# An antibody interface with a PepSY domain

The target is a PepSY domain-containing protein from Paracoccaceae. Its binding site combines one face of a helix with a neighbouring strand and loops, mixing hydrophobic and charged side chains.

Target sequence: MKLRYIFPVALALSAGPALAERTPPAQALPLSEIVAGLEDRYDIHFIDEIEWDDDGYWEVELFTRDGAKVEIKVDPVTGKLHH

The binder is an antibody Fv, numbered sequentially along each chain.

Starting design: VH: QVQLVQSGAEVKKPGASVKVSCKASGYTFTHYFIHWVRQAPGQGLEWMGYIVPRSGLTKYNEKFKGKATMTSDTSASTAYMELSSLRSDDTAVYYCARDTGLLFDLDYWGQGTTVTVSS VL: DIVMTQSPSTLSASVGDRVTITCKASQSISKYLAWYQQKPGKAPKLLISDASSLQSGVPSRFSGSGSGTEFTLTISSLQPDDFATYFCQQYATDSLTFGQGTKLEIK

In silico complex, binder last:
């Protein structure tokens, strides 16, 4: 259940605009390429979450085949790790 | 097979310019940064900067600002580095290298281009 | 800039020796350290990423360890092919720096 409506809730949404990063920018890499970069770096068993973070990054939670949990943010435009 | 092939050796006089090319193959050129690394004779490795081929954005090691200019041609899968106002202490081997996408370790390197600056 | 300091600058060893090369960072770089091998007239070759992750095709006698500011590269039983210069490199930021190198010579 996503966006319910809109209200003009411009008011409820107004609270949001201060944080501004509702969707990835137009120059962002395709998500498939972000995932390819993760696969190049980690021996992935599975990816538990890929979430668009309101500070403008992909937030990723994945598990490696040896059981390690990896939680990172990835810059959508460059595909680089962000701290 | 990922490969970076650089242009051939150059001999230049002081005050001249040189442009080194780095042609990439075996991967999608716009998905990875290209770095330039210098090695003066008998010396270690010195990072000069990178270019982001997708956007043309660059970052330079402060030491090489005004000396080096990095560009790329995405249609030719080729990165370039131009050195201006050459001096004898610009004599070195210049490498291009690709990073690993997520991070800045450098997994593939060109064969190097020797630039010799002598009067 | 993050300064990377390697020791020793030159190391003489015999085939079969265990050798250790150390790299120190001027500030914490977490695990974001790579090791490279370079032979005369050749480009550097990436051996180890993330302090300890061996690159594909690198012999298992090579290992890396460390986190924070101190890192080691170890060759468990030195082979003739291992005589080369070794560099560490930090990538904790997008302003990359290399150690000054360690030349590993035959005794």
């Amino acid at each position: 259940m996503k966006l319910r409506y809109i209200f003009p809730v411009a008011l409820a949404l107004s609270a949001g605009p201060a944080l501004a990063e509702r969707t990835p920018p137009a120059q962002a890499l395709p998500l498939s390429e972000i995932v390819a970069g993760l696969e190049d770096r980690y021996d992935i068993h599975f990816i538990d979450e890929i979430e668009w973070d309101d500070d403008g990054y992909w937030e990723v939670e994945l598990f490696t085949r040896d059981g390690a949990k990896v939680e990172i943010k990835v810059d959508p435009v460059t595909g680089k790790l962000h701290h | 097979q990922v490969q970076l092939v650089q242009s051939g050796a150059e001999v230049k006089k002081p005050g001249a310019s040189v442009k080194v090319s780095c042609k990439a193959s075996g991967y999608t050129f716009t998905h990875y940064f290209i770095h330039w690394v210098r090695q003066a004779p008998g010396q270690g490795l010195e990072w000069m900067g990178y270019i982001v081929p997708r956007s043309g954005l660059t970052k330079y090691n402060e030491k090489f600002k005004g000396k080096a200019t990095m560009t790329s041609d995405t249609s030719a899968s080729t990165a370039y580095m131009e050195l201006s106002s050459l001096r004898s202490d610009d004599t070195a081997v210049y490498y291009c290298a690709r990073d690993t996408g997520l991070l800045f370790d450098l997994d593939y390197w060109g064969q190097g281009t020797t630039v010799t600056v002598s009067s | 800039d993050i300064v990377m300091t390697q020791s020793p600058s030159t190391l003489s060893a015999s085939v079969g020796d265990r050798v250790t090369i150390t790299c120190k960072a001027s500030q914490s770089i977490s695990k974001y350290l790579a090791w490279y091998q370079q032979k005369p007239g050749k480009a550097p070759k990436l051996l180890i990423s993330d302090a300890s992750s061996l690159q594909s095709g690198v012999p298992s006698r090579f290992s890396g360890s460390g986190s924070g500011t101190e890192f080691t590269l170890t060759i468990s039983s030195l082979q003739p092919d291992d005589f080369a210069t070794y560099f560490c490199q930090q990538y904790a930021t997008d302003s990359l720096t290399f150690g000054q190198g360690t030349k590993l010579e035959i005794k």

All structures and outcomes here come from computation, and none has been confirmed by experiment. Each variant makes one replacement in the working design, meaning the best design so far, and is compared with it.

At the start, the heavy-chain CDR-H3 loop lies between the target helix bearing Arg41 and the target loop bearing Lys80 and Leu81. CDR-H1, CDR-H2 and the light chain add contacts around it.

## The CDR-H2 edge

The first variant has alanine in place of heavy-chain Ser55, which makes no consistent contact with the target. The binder with alanine is predicted to outbind the starting design, and it becomes the working design. Alanine makes no consistent contact either, so the contacts do not explain the gain.

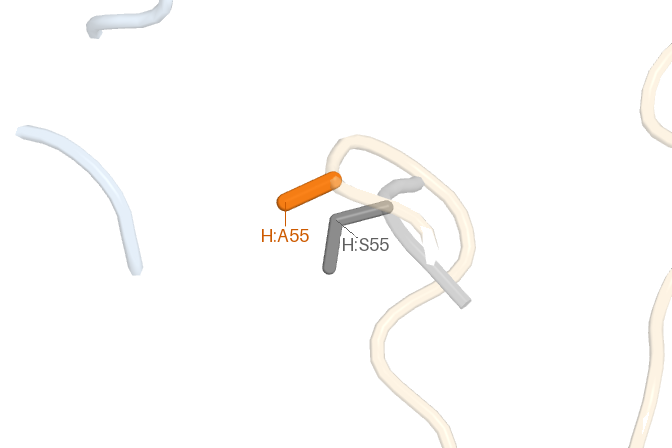
Alanine (orange) in place of heavy-chain Ser55 (gray); target residues, blue in close-ups, are too distant to appear here. Only one of the repeated predictions is pictured each time, with dashes for its possible hydrogen bonds; the text follows the consensus of the predictions, so the two can differ.

## CDR-H3 between helix and loop

Next comes glutamate in place of heavy-chain Thr100, which hydrogen-bonds to target Arg41. The computed affinity comes out far behind that of the working design. The complex cannot be modelled reliably, but a longer, charged side chain may fit poorly beside a helix that also carries the acidic target Asp40.

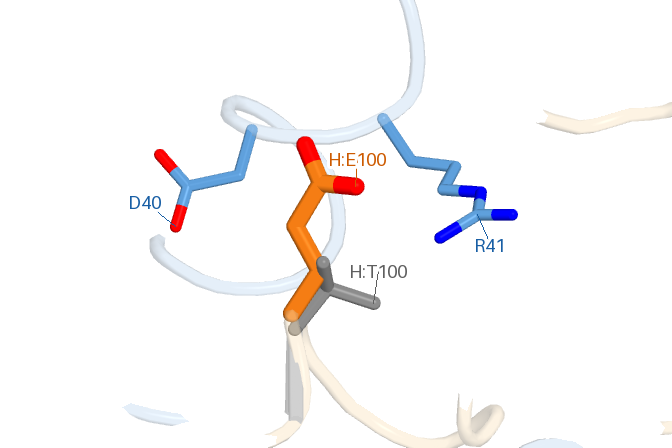
Glutamate in place of heavy-chain Thr100, laid onto the working design's pose, with target Asp40 and Arg41.

Heavy-chain Asp105 forms a salt bridge with target Arg41. With tryptophan in place of this aspartate, the interface is predicted to bind far worse. No dependable binding geometry emerges. Tryptophan both removes the negative charge and adds a bulky ring, and either change could be responsible.

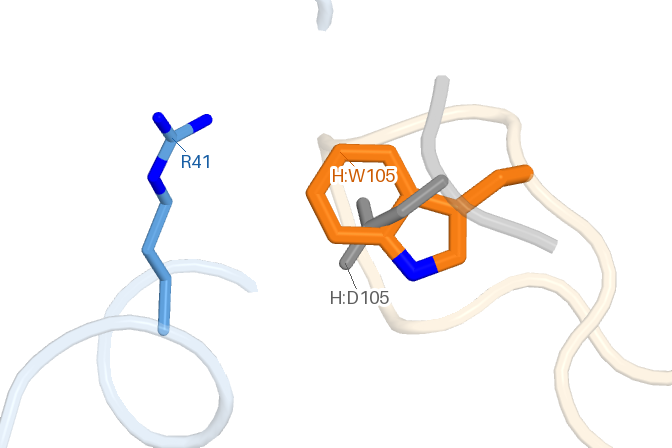
Tryptophan in place of heavy-chain Asp105, with target Arg41.

Consider phenylalanine in place of heavy-chain Leu102. The leucine nestles among target Leu38, Arg41, Val74 and Leu81, and its backbone hydrogen-bonds to that of Leu81. Predicted engagement of the target is reduced. Yet the ring keeps these contacts and adds target Tyr42, Ile72 and Lys80, while the backbone of light-chain Ala92 gains a hydrogen bond to target His83. The contacts do not explain the loss; perhaps a branched side chain fits this patch more comfortably than a flat ring.

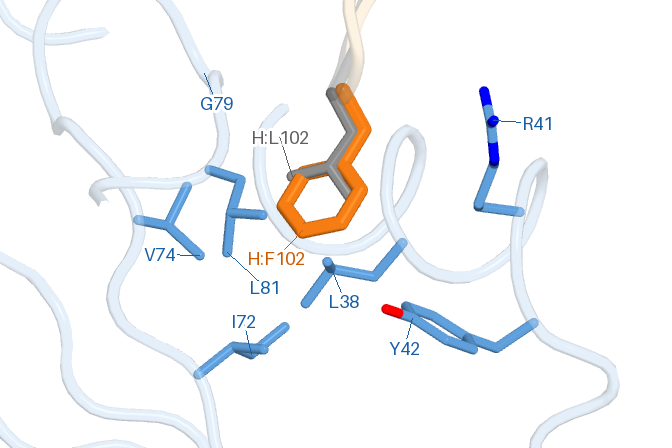
Phenylalanine in place of heavy-chain Leu102, among target Leu38, Arg41, Tyr42, Ile72, Val74 and Leu81.

Heavy-chain Gly101 hydrogen-bonds through its backbone to target Lys80. Proline in place of this glycine yields a binder expected to grip more firmly, and it is carried forward. Proline rests against target Gly37 and Asp40, and its backbone bonds to target Arg41. Backbone hydrogen bonds also appear from heavy-chain Thr100 to target Lys80 and from heavy-chain Leu102 to target Gly79. A side chain here probably helps by covering helix surface that glycine leaves bare.

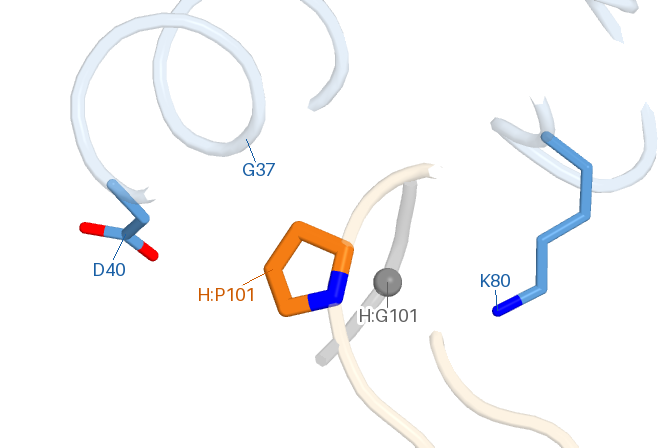
Proline in place of heavy-chain Gly101, with target Gly37, Asp40 and Lys80.

Now take glutamate in place of heavy-chain Leu103, which lies against target Arg41 and Leu81 and bonds through its backbone to target Lys80. This binder is predicted to underperform the working design. Glutamate gives up the Arg41 contact, and both it and light-chain Tyr32 hydrogen-bond to target His83. The binder shifts, and heavy-chain His31 loses touch with target Leu29 and Glu33. The new polar bonds apparently do not repay the lost packing.

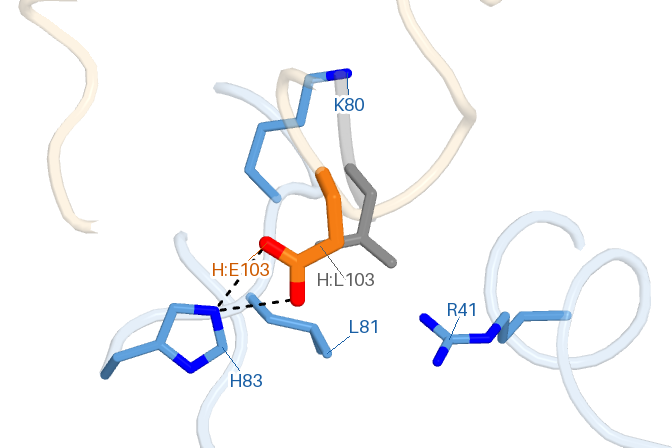
Glutamate in place of heavy-chain Leu103, with target Arg41, Lys80, Leu81 and His83.

Heavy-chain Asp99 makes a salt bridge with target Lys80. With leucine in place of the aspartate, modelled affinity falls far behind that of the working design. The binder cannot be placed with confidence. Leucine has a similar branched shape but no charge, so it probably leaves the lysine without a suitable partner.

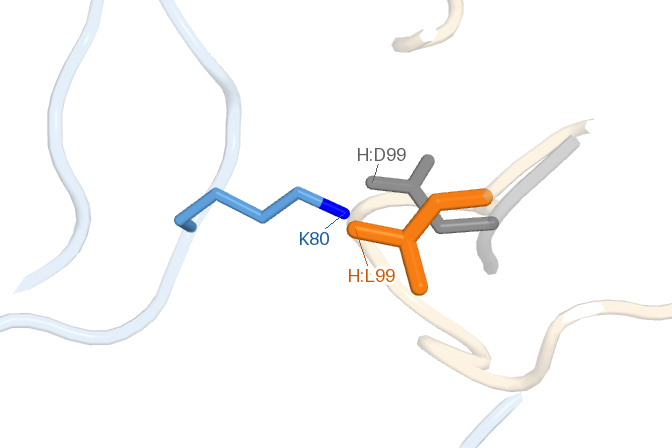
Leucine in place of heavy-chain Asp99, laid onto the working design's pose, with target Lys80.

Another variant puts phenylalanine in place of heavy-chain Leu103, whose side chain touches target Arg41 and Leu81. The interface is predicted to bind about as well as before. The ring preserves that packing and the backbone bond to target Lys80. Light-chain Tyr91 gains a hydrogen bond to target Arg41, while heavy-chain Leu102 loses its packing against target Leu81. Either hydrophobic side chain seems adequate, and the working design keeps leucine.

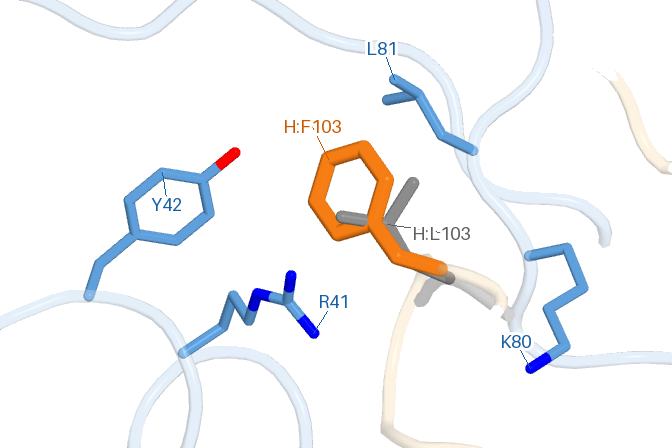
Phenylalanine in place of heavy-chain Leu103, with target Arg41, Tyr42, Lys80 and Leu81.

Glutamate in place of heavy-chain Asp99 lengthens the salt-bridge partner of target Lys80 by one methylene group. Computed engagement drops sharply. Glutamate still forms the bridge and also lies along the lysine, but the backbone bond between heavy-chain Leu102 and target Gly79 disappears. Together with the leucine result, this suggests that the position needs both a negative charge and a short reach.

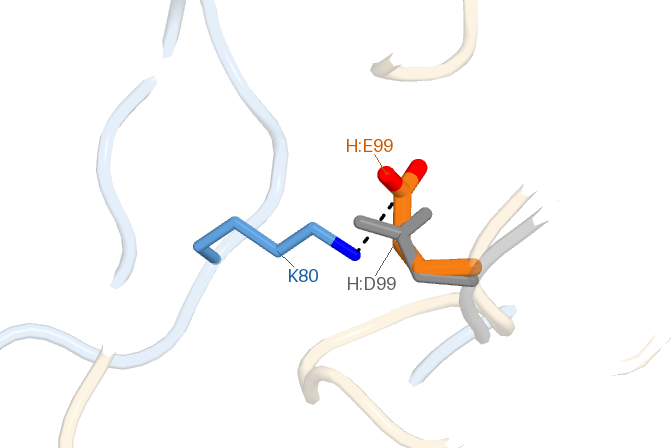
Glutamate in place of heavy-chain Asp99, with target Lys80.

## CDR-H2 beside target Val77

Heavy-chain Ala55 only grazes target Val77. Lysine in place of this alanine gives a binder predicted to hold the target less firmly. Lysine makes fuller contact with the valine, but confining a long, charged side chain beside a nonpolar one may cost more than the contact returns.

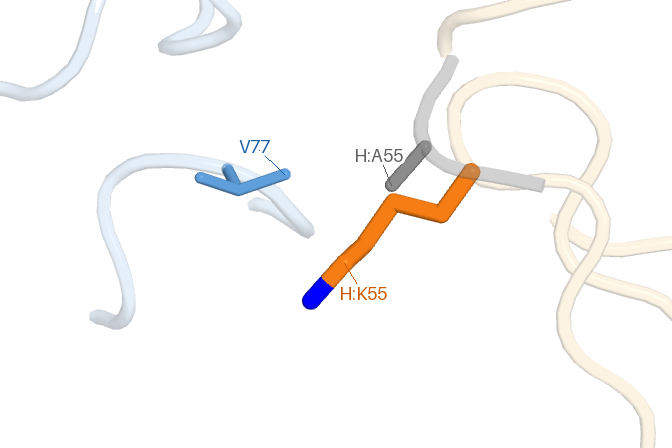
Lysine in place of heavy-chain Ala55, with target Val77.

## Around the target helix

Next is histidine in place of heavy-chain Pro101, which rests on target Gly37 and Asp40. This binder is predicted to roughly match the working design, so proline stays. Histidine covers target Gly37 and hydrogen-bonds to its backbone and to target Glu33, keeping the backbone bond to target Arg41. Heavy-chain Leu102 loses contact with target Tyr42. Since proline and histidine both cover Gly37, that contact may matter more than proline's rigidity.

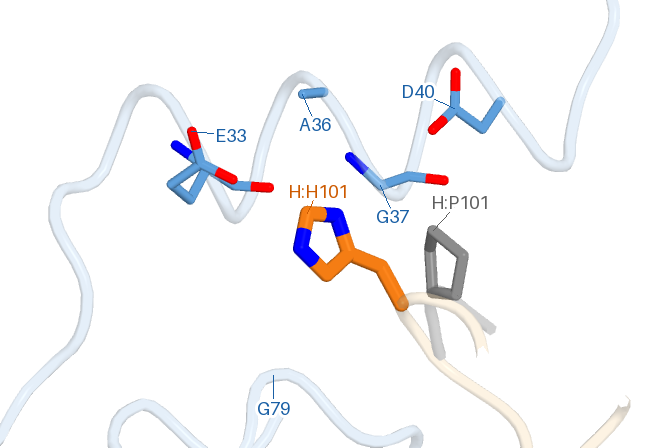
Histidine in place of heavy-chain Pro101, with target Glu33, Ala36, Gly37, Asp40 and Gly79.

Heavy-chain Thr100 now bonds to target Arg41 through its side chain and to target Lys80 through its backbone. With tyrosine in place of the threonine, predicted affinity trails the working design by a wide margin. No trustworthy complex results. Tyrosine also has a hydroxyl, but carries it on a ring that is probably too large for this spot.

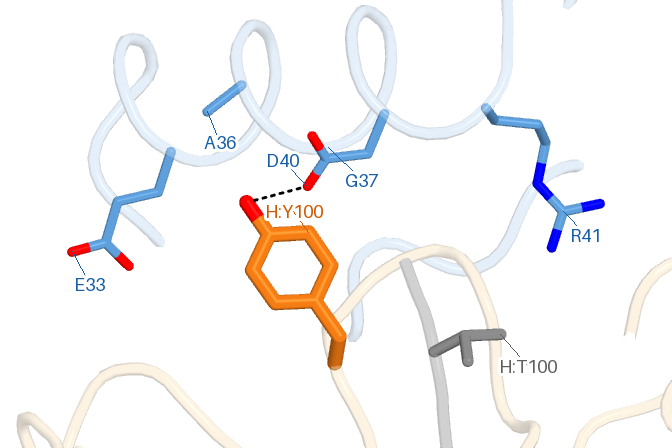
Tyrosine in place of heavy-chain Thr100, with target Glu33, Ala36, Gly37, Asp40 and Arg41.

Proline in place of heavy-chain Leu103 alters both the side chain touching target Arg41 and Leu81 and the backbone bonding to target Lys80. The modelled interface binds far worse, and its geometry is uncertain. Proline restricts backbone angles and lacks an amide hydrogen, so it may distort the loop in a way that phenylalanine does not.

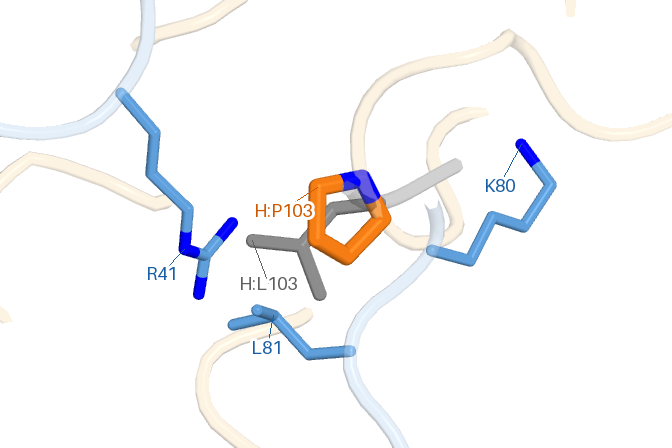
Proline in place of heavy-chain Leu103, with target Arg41, Lys80 and Leu81.

In CDR-L2, light-chain Asp50 forms its own salt bridge with target Arg41. Asparagine in place of this aspartate yields a binder expected to grip much less firmly. Asparagine makes no lasting target contact. Elsewhere, light-chain Ala92 gains a backbone bond to target His83, and heavy-chain His31 loses contact with target Leu29. Because the two side chains are nearly equal in size, the missing charge is the likely cause.

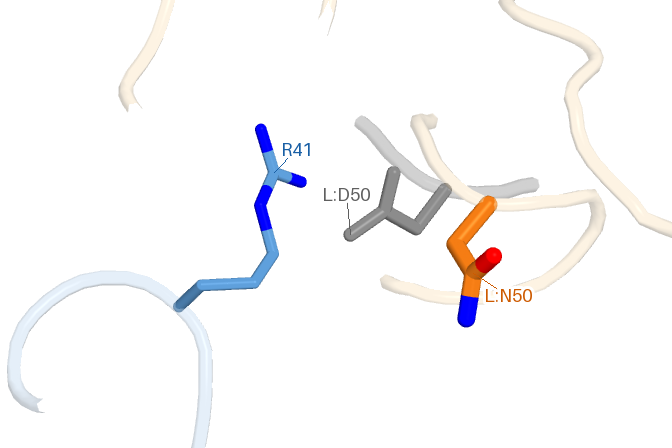
Asparagine in place of light-chain Asp50, with target Arg41.

## The patch around target Leu29

In CDR-H1, consider tyrosine in place of heavy-chain His31, which touches target Leu29 and Glu33 and hydrogen-bonds to the latter. The binder with tyrosine is predicted to outbind the working design, and the replacement is kept. Tyrosine gives up the hydrogen bond but spreads across target Leu29, Pro30 and Glu33. Its larger ring plausibly suits the nonpolar surface of the leucine and proline.

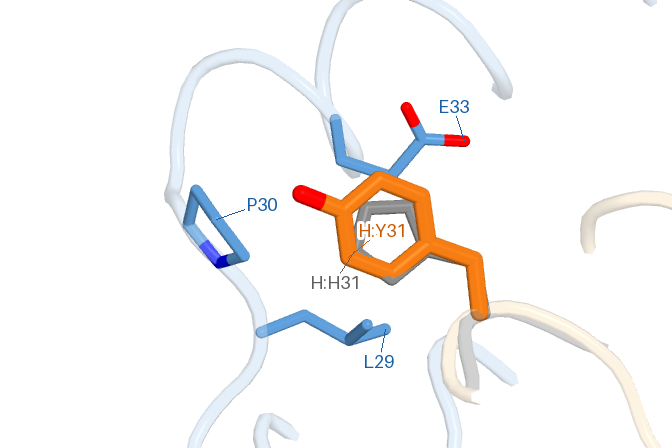
Tyrosine in place of heavy-chain His31, with target Leu29, Pro30 and Glu33.

Heavy-chain Arg54, in CDR-H2, hydrogen-bonds to the backbone of target Gln27 and Ala28 and leans on target Gln27 and Leu29. With asparagine in place of the arginine, computed affinity comes out about even, and arginine stays. Asparagine loses the packing but bonds to the backbone of target Gln27 and Val77. One set of polar contacts seems able to stand in for another here.

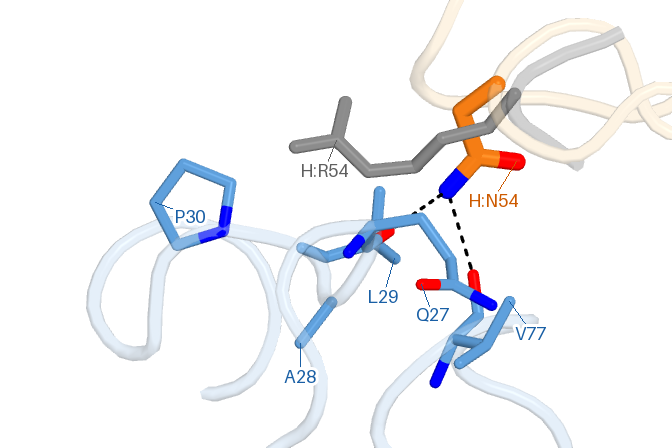
Asparagine in place of heavy-chain Arg54, with target Gln27, Ala28, Leu29, Pro30 and Val77.

Heavy-chain Tyr31 covers target Leu29, Pro30 and Glu33. With glycine in place of the tyrosine, the interface is predicted to bind worse. Glycine has no stable contact with the target, and the backbone bond from heavy-chain Leu102 to target Gly79 is also lost. This supports the inference that covering the patch is useful.

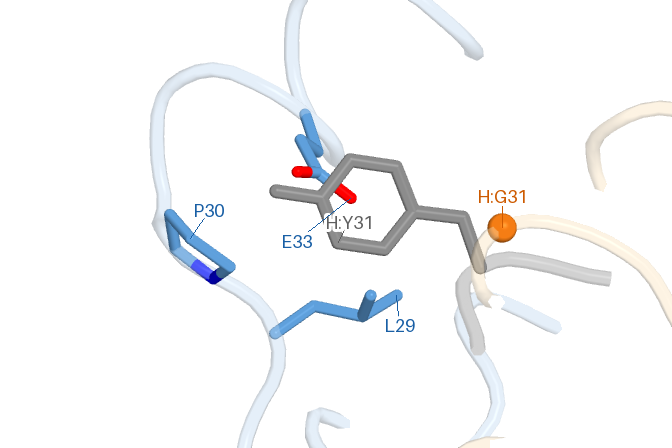
Glycine in place of heavy-chain Tyr31, with target Leu29, Pro30 and Glu33.

## CDR-H3 beside target Asp40 and Arg41

Glutamate in place of heavy-chain Thr100 appears again, now alongside heavy-chain Pro101 and Tyr31. The threonine hydrogen-bonds to target Arg41 and, through its backbone, to target Lys80. Predicted engagement is greatly reduced. Glutamate keeps the backbone bond and forms a salt bridge with Arg41, but sits close to target Asp40, while heavy-chain Leu102 loses contact with target Tyr42. Charge repulsion probably contributes, and the tyrosine result at this position suggests that size matters too.

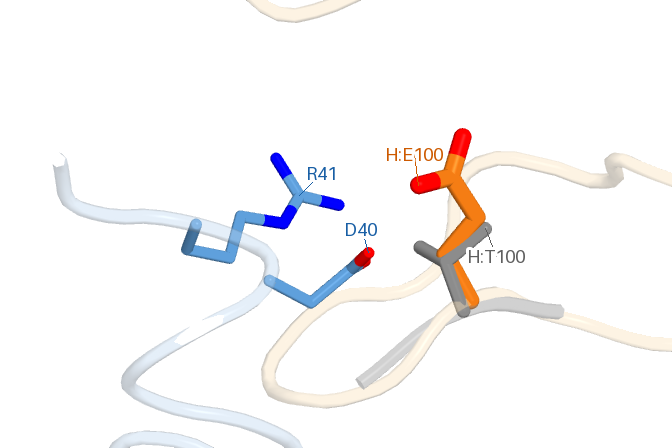
Glutamate in place of heavy-chain Thr100, with target Asp40 and Arg41.

## The interface as a whole

The best design carries three heavy-chain replacements: alanine in place of Ser55, proline in place of Gly101 and tyrosine in place of His31. It is predicted to bind far better than the start, and its interface is modelled with confidence.

Final design: VH: QVQLVQSGAEVKKPGASVKVSCKASGYTFTYYFIHWVRQAPGQGLEWMGYIVPRAGLTKYNEKFKGKATMTSDTSASTAYMELSSLRSDDTAVYYCARDTPLLFDLDYWGQGTTVTVSS VL: DIVMTQSPSTLSASVGDRVTITCKASQSISKYLAWYQQKPGKAPKLLISDASSLQSGVPSRFSGSGSGTEFTLTISSLQPDDFATYFCQQYATDSLTFGQGTKLEIK

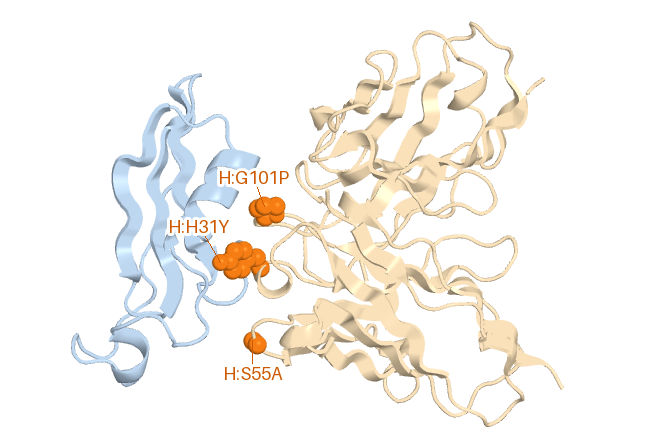
The whole final complex, with the target pale blue, the binder pale orange and the side chains that differ from the start as orange spheres.

The predictions favor a binder that meets the target's positive charges with aspartates: heavy-chain Asp99 for target Lys80, and heavy-chain Asp105 with light-chain Asp50 for target Arg41. Beside these salt bridges, they favor hydrophobic packing, with leucine at heavy-chain position 102 and leucine or phenylalanine at 103.

Along the target helix, the preferred heavy-chain residues are a small, polar threonine at 100 and a proline or histidine at 101 to cover target Gly37. At the edge, heavy-chain position 31 does best with tyrosine, 55 does best with alanine, and 54 accepts arginine or asparagine.

The predictions disfavor neutralizing any of these aspartates. On the heavy chain, they also argue against lengthening Asp99, enlarging Thr100 or Leu102, putting glutamate or proline at 103, placing lysine at 55 and stripping the side chain from 31. An added contact appears to help only when the side chain's size and charge also suit its surroundings.